A surface rich in lysine and arginine is awkward to grip: its long, positively charged side chains are mobile and costly to strip of water. This site on a bacterial phage-related protein mixes them with nonpolar groups across helices, strands and loops.

The target sequence: MRNTRRISWIKAAQKDFRKFPSEAQDIVLDALTIAAEGAKSSLAKPFKGAGSGVFEIALPFKGDAYRTIYAVQLGEAIWVIHAFQKKSKIGIKTPRQEVELIKRRLKQLREALS

The starting antibody Fv: VH: QVQLQESGPGLVKPSETLSLTCTVSGFSISYSYLHWVRQAPGKGLEWLGVIADGELKLYNTPFTSRLTISVDTSKNQFSLKLSSVTAADTAVYYCARDEWYDEVHWGQGTLVTVSS VL: EIVLTQSPDFQSVTPKEKVTITCRASQSIGDNLHWYQQKPDQSPKLLIKHASELESGIPSRFSGSGSGTDFTLTINSLEAEDAATYYCQQNELTFWTFGQGTKLEIK

Predicted complex (target, then binder):
């Protein structure tokens, strides 16, 4: 018995996601589908510092790291907030600029969906 | 072939409700963002609102109390209702689709005049 | 709220000159800025998406640049057919904002 949510995209996140290699896109979409079905992909972990219900899909792919941030407690949909590539030589921590962008988008989206 | 076409009355009386329909062909409403935009004579483009995936609605702030955007998936149509109109609502009204692959398609526009 | 401010509002120019139109956003929108051309009695026509990506079928004399808050549309060697109103538009957060428009006339 499943409650399937819709996957919705911040347009900027959708644009950035499409820059991922096509195979990486497929893997992330599979993980988002699992989230839409009410489960959690093995690639997903809680995203710290953005409140409950925010997750990060961390995909290592061909020497690079691809990160996709989604939220599950925003109305009737799973919302994809941000997608970005992280260089393999930088530490595993999400850069401050990306964290601040995620927080800003979440705040604005929560206000718009009220 | 993607097509959008606006339809509805070209003349609406003040204080009444402006009602328009956009008929869509050549694409699925899924993963589509469907917008209404208007342009008063001699003025710039003004975004009114969007309906996403048939359910999610966002309205431009000045219109939140007067605007309703809805979808009828069985007819492949989405609609605009703007209540309590005045002469300031006279404009060409466009529907537009912003889709997954960054293609944007516009209807040809329909003029609505608000006059007694 | 994201506000887009264009400059100039109006410009009268001679054919074959270079034209520059600017758009400033009230907050960073990355490269999520698009440029439209609109001729009288026509729907808006997409010229440039994502700040600098020329849309298919658009002449190469059009180019765009910028990121964050400051964006520029450039028309190199203006043609008579380029007389139109130009709008910048953002869609970072799904909702749209348009600049107020820049009207170009050809002398």
């Amino acid at each position: 018995m499943r409650n399937t949510r819709r996957i919705s995209w911040i347009k900027a996140a959708q644009k950035d996601f499409r820059k991922f290699p096509s195979e990486a896109q497929d893997i992330v979409l599979d993980a988002l589908t699992i989230a839409a079905e009410g489960a959690k992909s093995s690639l997903a972990k809680p995203f710290k510092g953005a409140g409950s219900g925010v997750f990060e899909i961390a995909l290592p792919f061909k020497g690079d790291a691809y990160r996709t941030i989604y939220a599950v407690q925003l109305g009737e949909a799973i919302w994809v907030i941000h997608a970005f590539q992280k260089k393999s030589k930088i530490g595993i921590k999400t850069p401050r600029q990306e964290v601040e962008l995620i927080k800003r988008r979440l705040k604005q989206l929560r206000e718009a969906l009220s | 072939q993607v097509q959008l076409q606006e339809s509805g009355p070209g003349l609406v009386k003040p204080s009444e409700t402006l009602s328009l329909t956009c008929t869509v062909s050549g694409f699925s409403i899924s993963y589509s963002y469907l917008h209404w935009v208007r342009q008063a004579p001699g003025k710039g483009l003004e975004w009114l609102g969007v309906i996403a995936d048939g359910e999610l609605k966002l309205y431009n702030t000045p219109f939140t109390s007067r605007l309703t955007i809805s979808v009828d998936t069985s007819k492949n149509q989405f609609s605009l209702k703007l209540s309590s109109v005045t002469a300031a609502d006279t404009a060409v009204y466009y529907c537009a689709r912003d889709e997954w692959y960054d293609e944007v398609h516009w209807g040809q526009g329909t003029l609505v005049t608000v006059s007694s | 709220e994201i506000v887009l401010t264009q400059s100039p509002d109006f410009q009268s120019v001679t054919p074959k000159e270079k034209v520059t139109i600017t758009c400033r956003a009230s907050q960073s929108i990355g490269d999520n800025l698009h440029w439209y051309q609109q001729k009288p009695d026509q729907s808006p026509k997409l010229l440039i998406k994502h700040a600098s990506e020329l849309e298919s079928g658009i002449p190469s004399r059009f180019s765009g640049s910028g990121s964050g808050t400051d964006f520029t549309l450039t028309i190199n060697s203006l043609e008579a057919e380029d007389a139109a109103t130009y709008y910048c538009q953002q869609n970072e957060l799904t909702f749209w904002t348009f600049g107020q428009g820049t009207k170009l006339e050809i002398k």

Antibody residues are marked HC (heavy chain) or LC (light chain) and numbered sequentially along each; unmarked residues are the target's. Each candidate is made from, and compared with, the template, the best design so far. Every structure and every effect on binding described here is computed, not measured.

Q: What do LC Ser28Leu and LC Glu92Arg do to the starting design?

A: They are expected to hurt. LC Ser28 only grazes Arg104, but LC Glu92 forms salt bridges with Arg104 and Arg105. The candidate cannot be placed reliably; repulsion between arginines is a plausible cause.

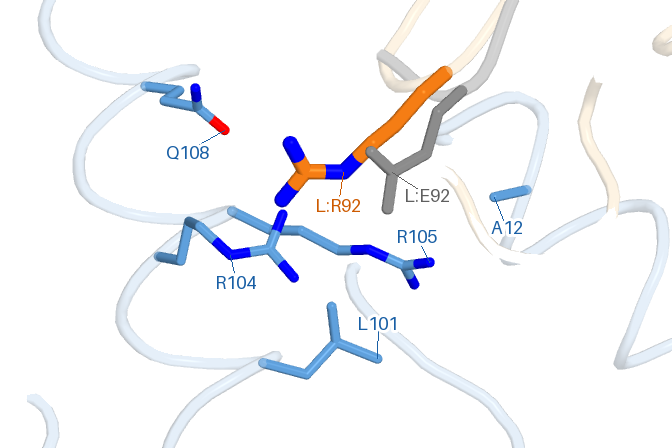
LC Glu92Arg overlaid on the template's pose near Arg104 and Arg105, with the old side chain gray, the new orange and target residues blue. Only one of the repeated predictions is pictured each time, with dashes for its possible hydrogen bonds; a bond that most other predictions lack is treated as absent in the text.

Q: How do HC Asp98Glu and LC Asn91Leu fare?

A: This candidate ranks lower, and its placement is uncertain. Glutamate keeps the charge that pairs HC Asp98 with Lys11, but may be too long. Alternatively, leucine may crowd Lys11 and Ala12, which LC Asn91 only brushes.

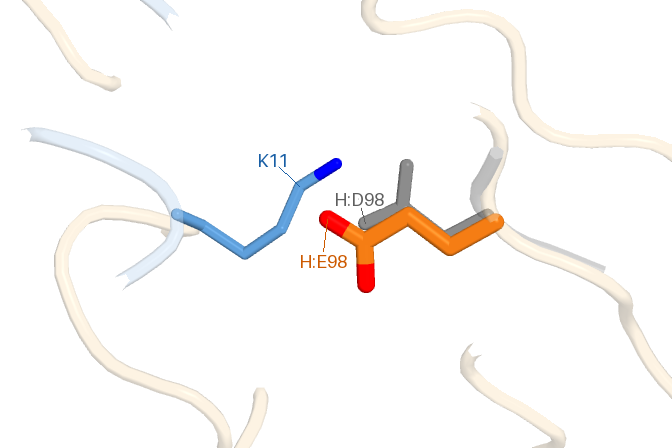
HC Asp98Glu overlaid on the template's pose beside Lys11.

Q: What about HC Tyr101Trp with LC Glu92Lys?

A: The pair is expected to reduce affinity. HC Tyr101 makes marginal contact with Arg18, and the larger ring's position is unresolved. Lysine probably brings like charges together where LC Glu92 attracts Arg104 and Arg105.

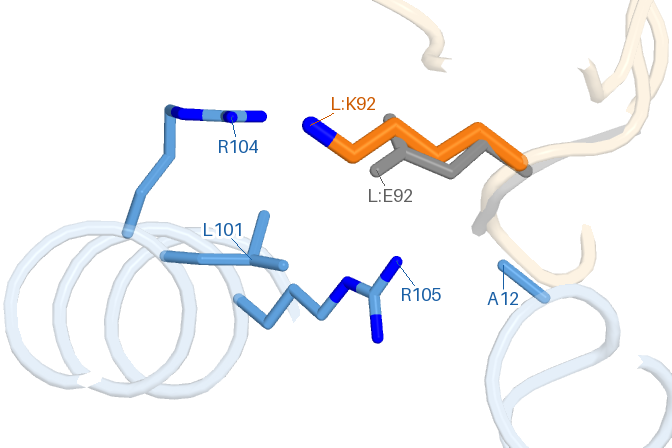
LC Glu92Lys overlaid on the template's pose near Arg104 and Arg105.

Q: What follows from HC Asp53Asn and LC Glu92Val?

A: The candidate is less likely to bind, by the model. HC Asp53 rests against Arg6, so both substitutions remove an acid near target arginines. Lost attraction is a reasonable inference, though no dependable structure shows it.

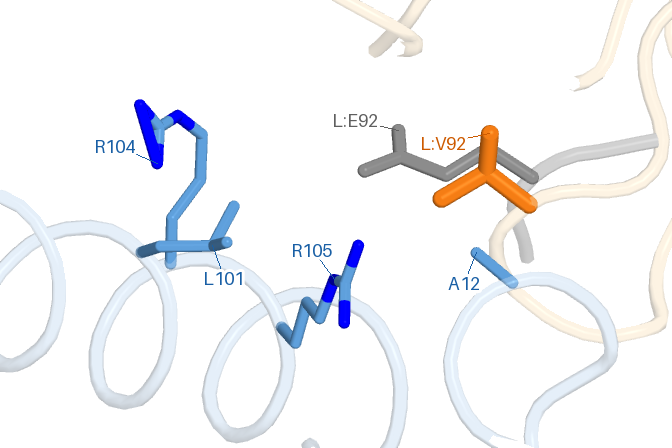
LC Glu92Val with Ala12, Arg104 and Arg105.

Q: How do LC Asp31Tyr and LC His50Gln compare with the template?

A: Together they are predicted to be harmful. Lys15 has a salt bridge to LC Asp31 and lies against LC His50. The new contacts are uncertain, but neutral tyrosine cannot preserve that charge pairing.

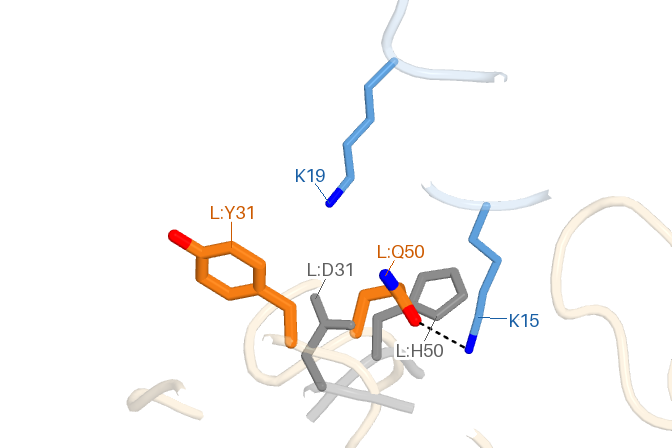
LC His50Gln and LC Asp31Tyr with Lys15 and Lys19.

Q: What happens with HC Leu56Arg and HC Leu58Val?

A: The design ranks lower. HC Leu56 covers Trp79 and Leu113, while HC Leu58 meets Ala112. Shorter valine may lose its reach, or arginine may fit poorly; without a reliable complex, the cause stays open.

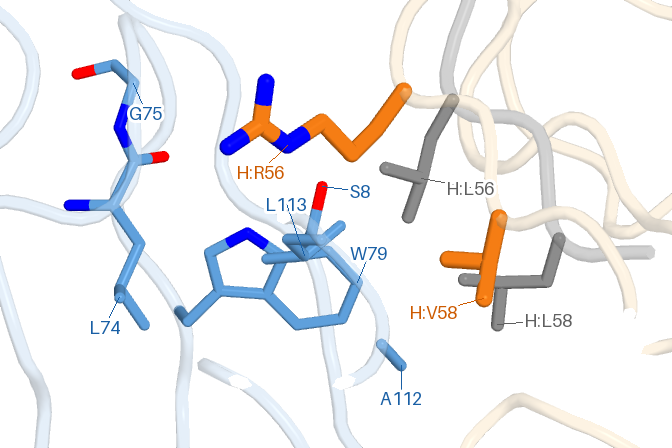
HC Leu56Arg and HC Leu58Val with Trp79, Ala112 and Leu113.

Q: What about HC Ala52Val with HC Glu99Asp?

A: This candidate ranks far higher and becomes the template. HC Val52 just reaches Trp79, where alanine has no steady contact, and HC Asp99 retains the backbone hydrogen bond to Lys11. Elsewhere, LC Thr94 settles against Lys11, and a backbone hydrogen bond to Arg6 passes from HC Asp53 to HC Ser30. The loops may seat better, but these small shifts do not fully explain so large a gain.

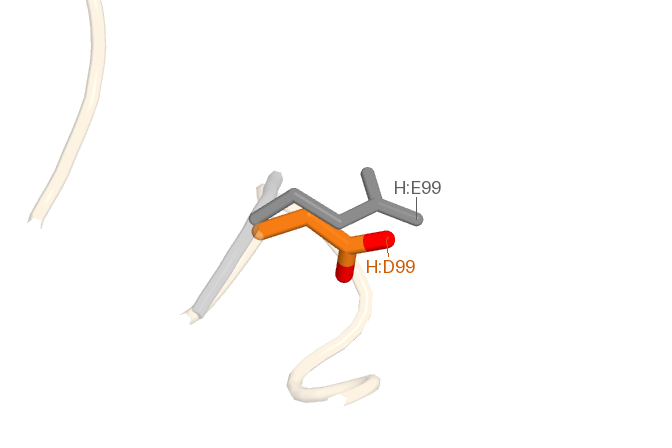
HC Glu99Asp, with no target residue close enough to draw.

Q: How do HC Asp98Ser and HC Tyr101Phe fare?

A: They are expected to hurt badly, and leave the binding geometry unresolved. Serine cannot keep the salt bridge to Lys11. Phenylalanine retains the ring that now lies against Arg18, so the lost charge seems the likelier cause, although the missing hydroxyl may matter.

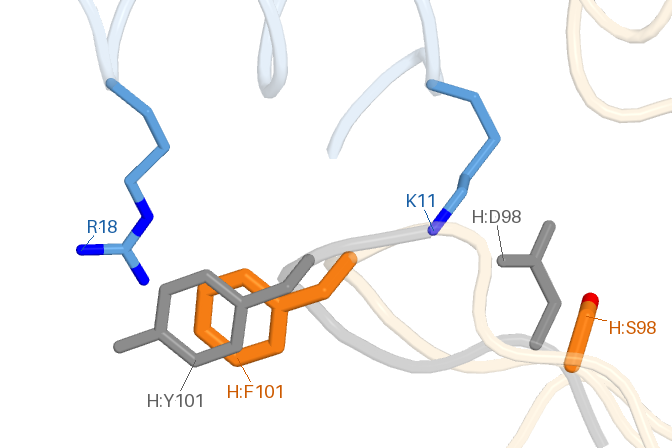
HC Tyr101Phe and HC Asp98Ser with Lys11 and Arg18.

Q: What do HC Asp99Leu and LC Asn32Asp do?

A: By the model, they make binding much less likely. In the template, HC Asp99 has a backbone hydrogen bond to Lys11, while LC Asn32 touches Ala12 and hydrogen-bonds to Lys15. Leucine might distort its loop, but there is no trustworthy structure to check.

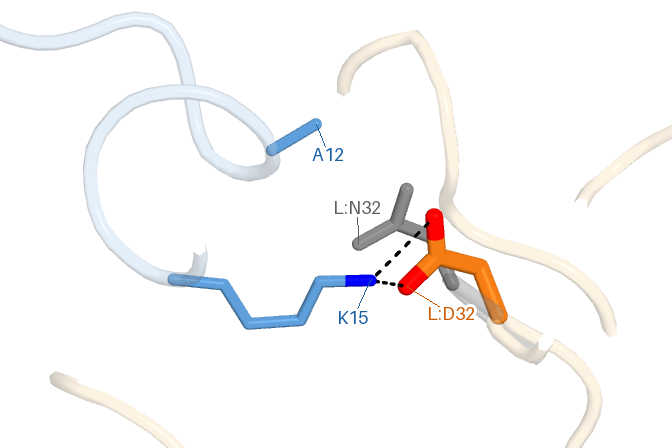
LC Asn32Asp with Ala12 and Lys15.

Q: And HC Tyr33Arg with LC Glu92Gln?

A: A large reduction in affinity is expected. HC Tyr33 hydrogen-bonds to the Trp9 backbone and lies along Lys11, which arginine could repel. Glutamine resembles LC Glu92 in shape but lacks the charge for Arg104 and Arg105. Neither replacement can be located with confidence.

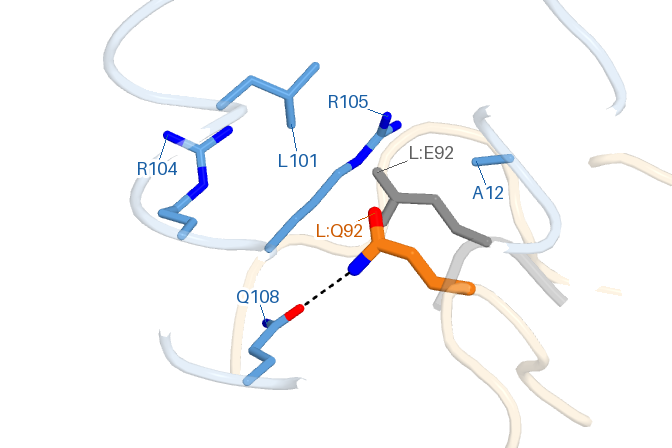
LC Glu92Gln with Ala12, Arg104 and Arg105.

Q: What comes of HC Glu55Asn and HC Leu56Lys?

A: They are expected to help, and both enter the template. HC position 55 exchanges faint contact with Glu76 and Ala77 for faint contact with Arg6. HC Lys56 still meets Leu113 but loses leucine's contact with Trp79. Less negative charge near Glu76 may outweigh that loss.

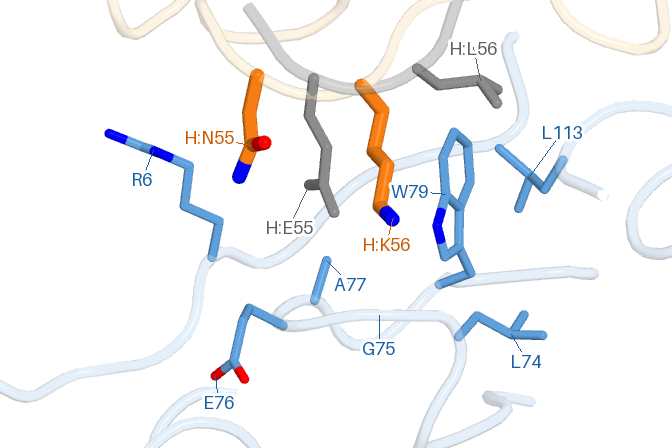
HC Leu56Lys and HC Glu55Asn with Arg6, Glu76, Trp79 and Leu113.

Q: What happens with HC Lys56Ile and LC Thr94Val?

A: The pair is expected to enhance affinity and is carried forward. HC position 56 shifts from Leu113 to Trp79. LC Val94 also meets Trp79, giving up threonine's contact with Lys11 and its hydrogen bonds to the Trp9 and Lys11 backbone. LC Leu93 gains a backbone hydrogen bond with Lys11, while LC Glu92 loses packing against Ala12 and Arg105. Covering the tryptophan with branched nonpolar side chains plausibly repays these losses.

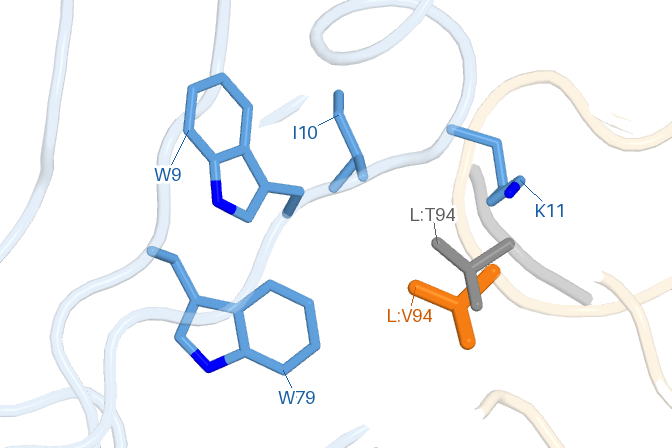
LC Thr94Val with Trp9, Lys11 and Trp79.

Q: Where do HC Tyr33Met and HC Asp98Tyr place the design?

A: It ranks far lower, with no settled placement. Both original residues flank Lys11. Methionine lacks the hydroxyl for bonding to the Trp9 backbone, and tyrosine lacks the charge for Lys11, so either could be responsible.

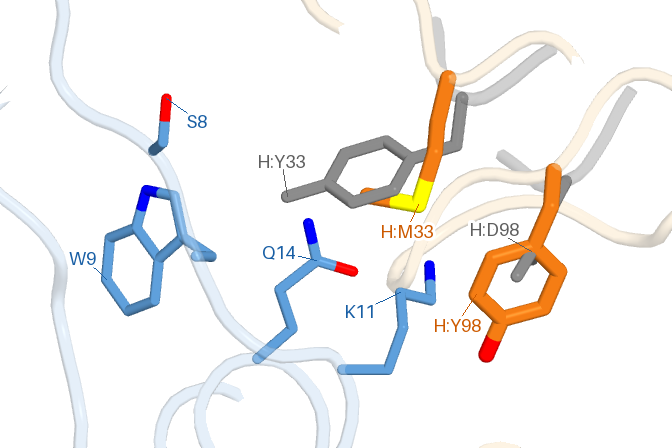
HC Tyr33Met and HC Asp98Tyr overlaid on the template's pose near Trp9 and Lys11.

Q: How about HC Asp53Lys with LC Asn32Asp?

A: They are predicted to be harmless but no improvement, so the template stays. HC Lys53 hydrogen-bonds to the Ile7 backbone, which aspartate only skims. LC Asp32 keeps the Ala12 contact and adds a salt bridge to Lys15; the cost of shedding water may cancel these gains. This hints that HC Asp99Leu drives the earlier loss involving LC Asn32Asp, though the templates differ.

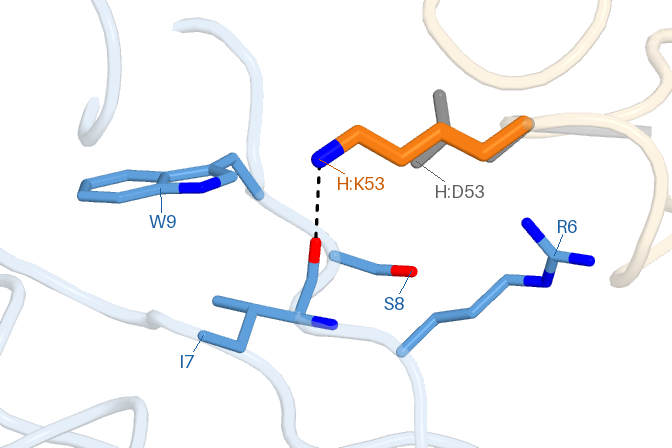
HC Asp53Lys with Arg6, Ile7 and Ser8.

Q: What follows from HC Asp98Val and LC Glu92Val?

A: The combination is predicted to be very harmful. HC Val98 scarcely reaches Lys11, and LC Val92 makes backbone hydrogen bonds with Lys11 and Ala12. The original salt bridges to Lys11, Arg104 and Arg105 vanish, as does the hydrogen bond from LC Gln27 to Gln108. Backbone bonding apparently cannot replace the charge pairing.

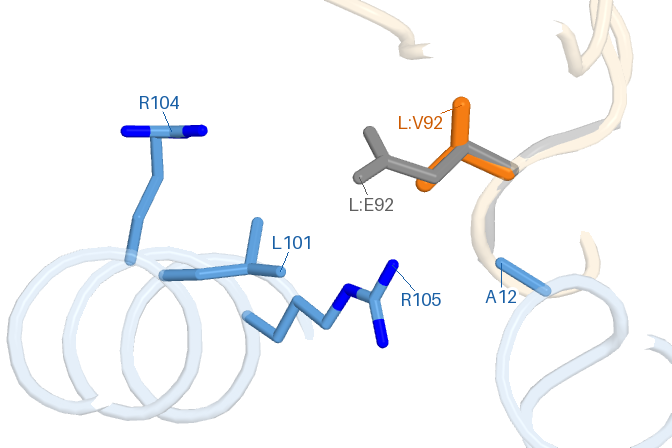
LC Glu92Val with Ala12, Arg104 and Arg105.

Q: What do HC Asp98Gly and LC Glu92Tyr do?

A: They are expected to reduce affinity sharply. Both remove acids, those facing Lys11, Arg104 and Arg105. Glycine may also loosen its loop and tyrosine may crowd the site, but the modelled complex is too uncertain to tell.

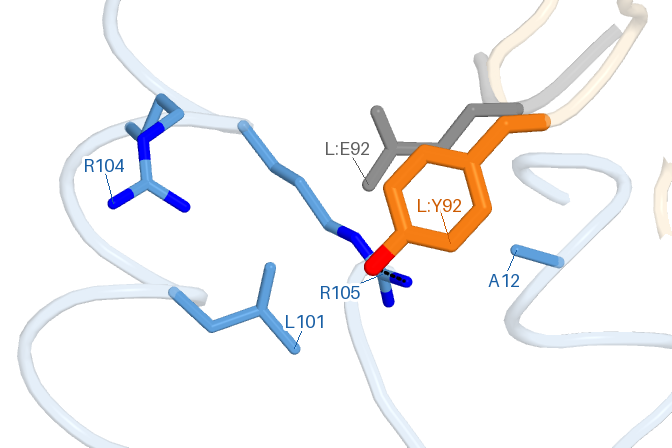
LC Glu92Tyr with Leu101, Arg104 and Arg105.

Q: Which design ranks highest overall?

A: The one carrying HC Ala52Val, HC Glu55Asn, HC Leu56Ile, HC Glu99Asp and LC Thr94Val. It ranks far above the start, and its interface is predicted with confidence.

Its sequence: VH: QVQLQESGPGLVKPSETLSLTCTVSGFSISYSYLHWVRQAPGKGLEWLGVIVDGNIKLYNTPFTSRLTISVDTSKNQFSLKLSSVTAADTAVYYCARDDWYDEVHWGQGTLVTVSS VL: EIVLTQSPDFQSVTPKEKVTITCRASQSIGDNLHWYQQKPDQSPKLLIKHASELESGIPSRFSGSGSGTDFTLTINSLEAEDAATYYCQQNELVFWTFGQGTKLEIK

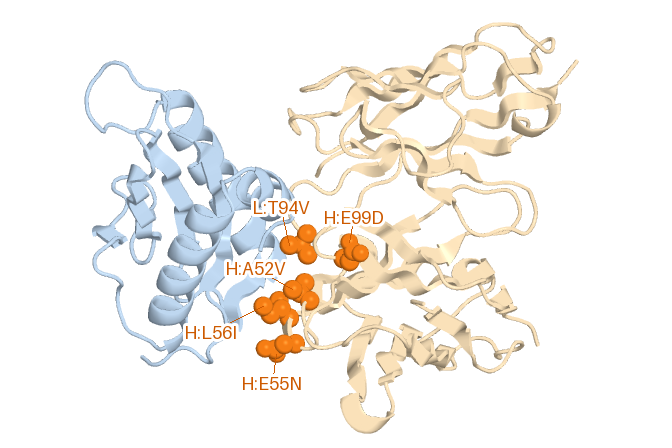
The whole final complex, target pale blue and binder pale orange, with side chains that differ from the start as orange spheres.

Q: What does this target want from a binder?

A: The predictions favor acids facing its basic residues, notably HC Asp98 at Lys11 and LC Glu92 at Arg104 and Arg105. LC Asp31 also pairs with Lys15, and HC Asp102 with Lys11 and Arg18. Aromatic rings support these pairs: HC Tyr33 at Trp9 and Lys11, and HC Trp100 and HC Tyr101 around Arg18.

At the nonpolar patch, they favor branched side chains, with HC Ile56 and LC Val94 on Trp79 and HC Leu58 on Ala112 and Leu113. HC Val52 together with HC Asp99 gives the largest predicted gain.

They disfavor neutralizing or reversing LC Glu92, and replacing HC Tyr33 or HC Asp98, even with glutamate for the latter. Because every candidate changes two residues, these preferences are inferred from patterns rather than isolated effects.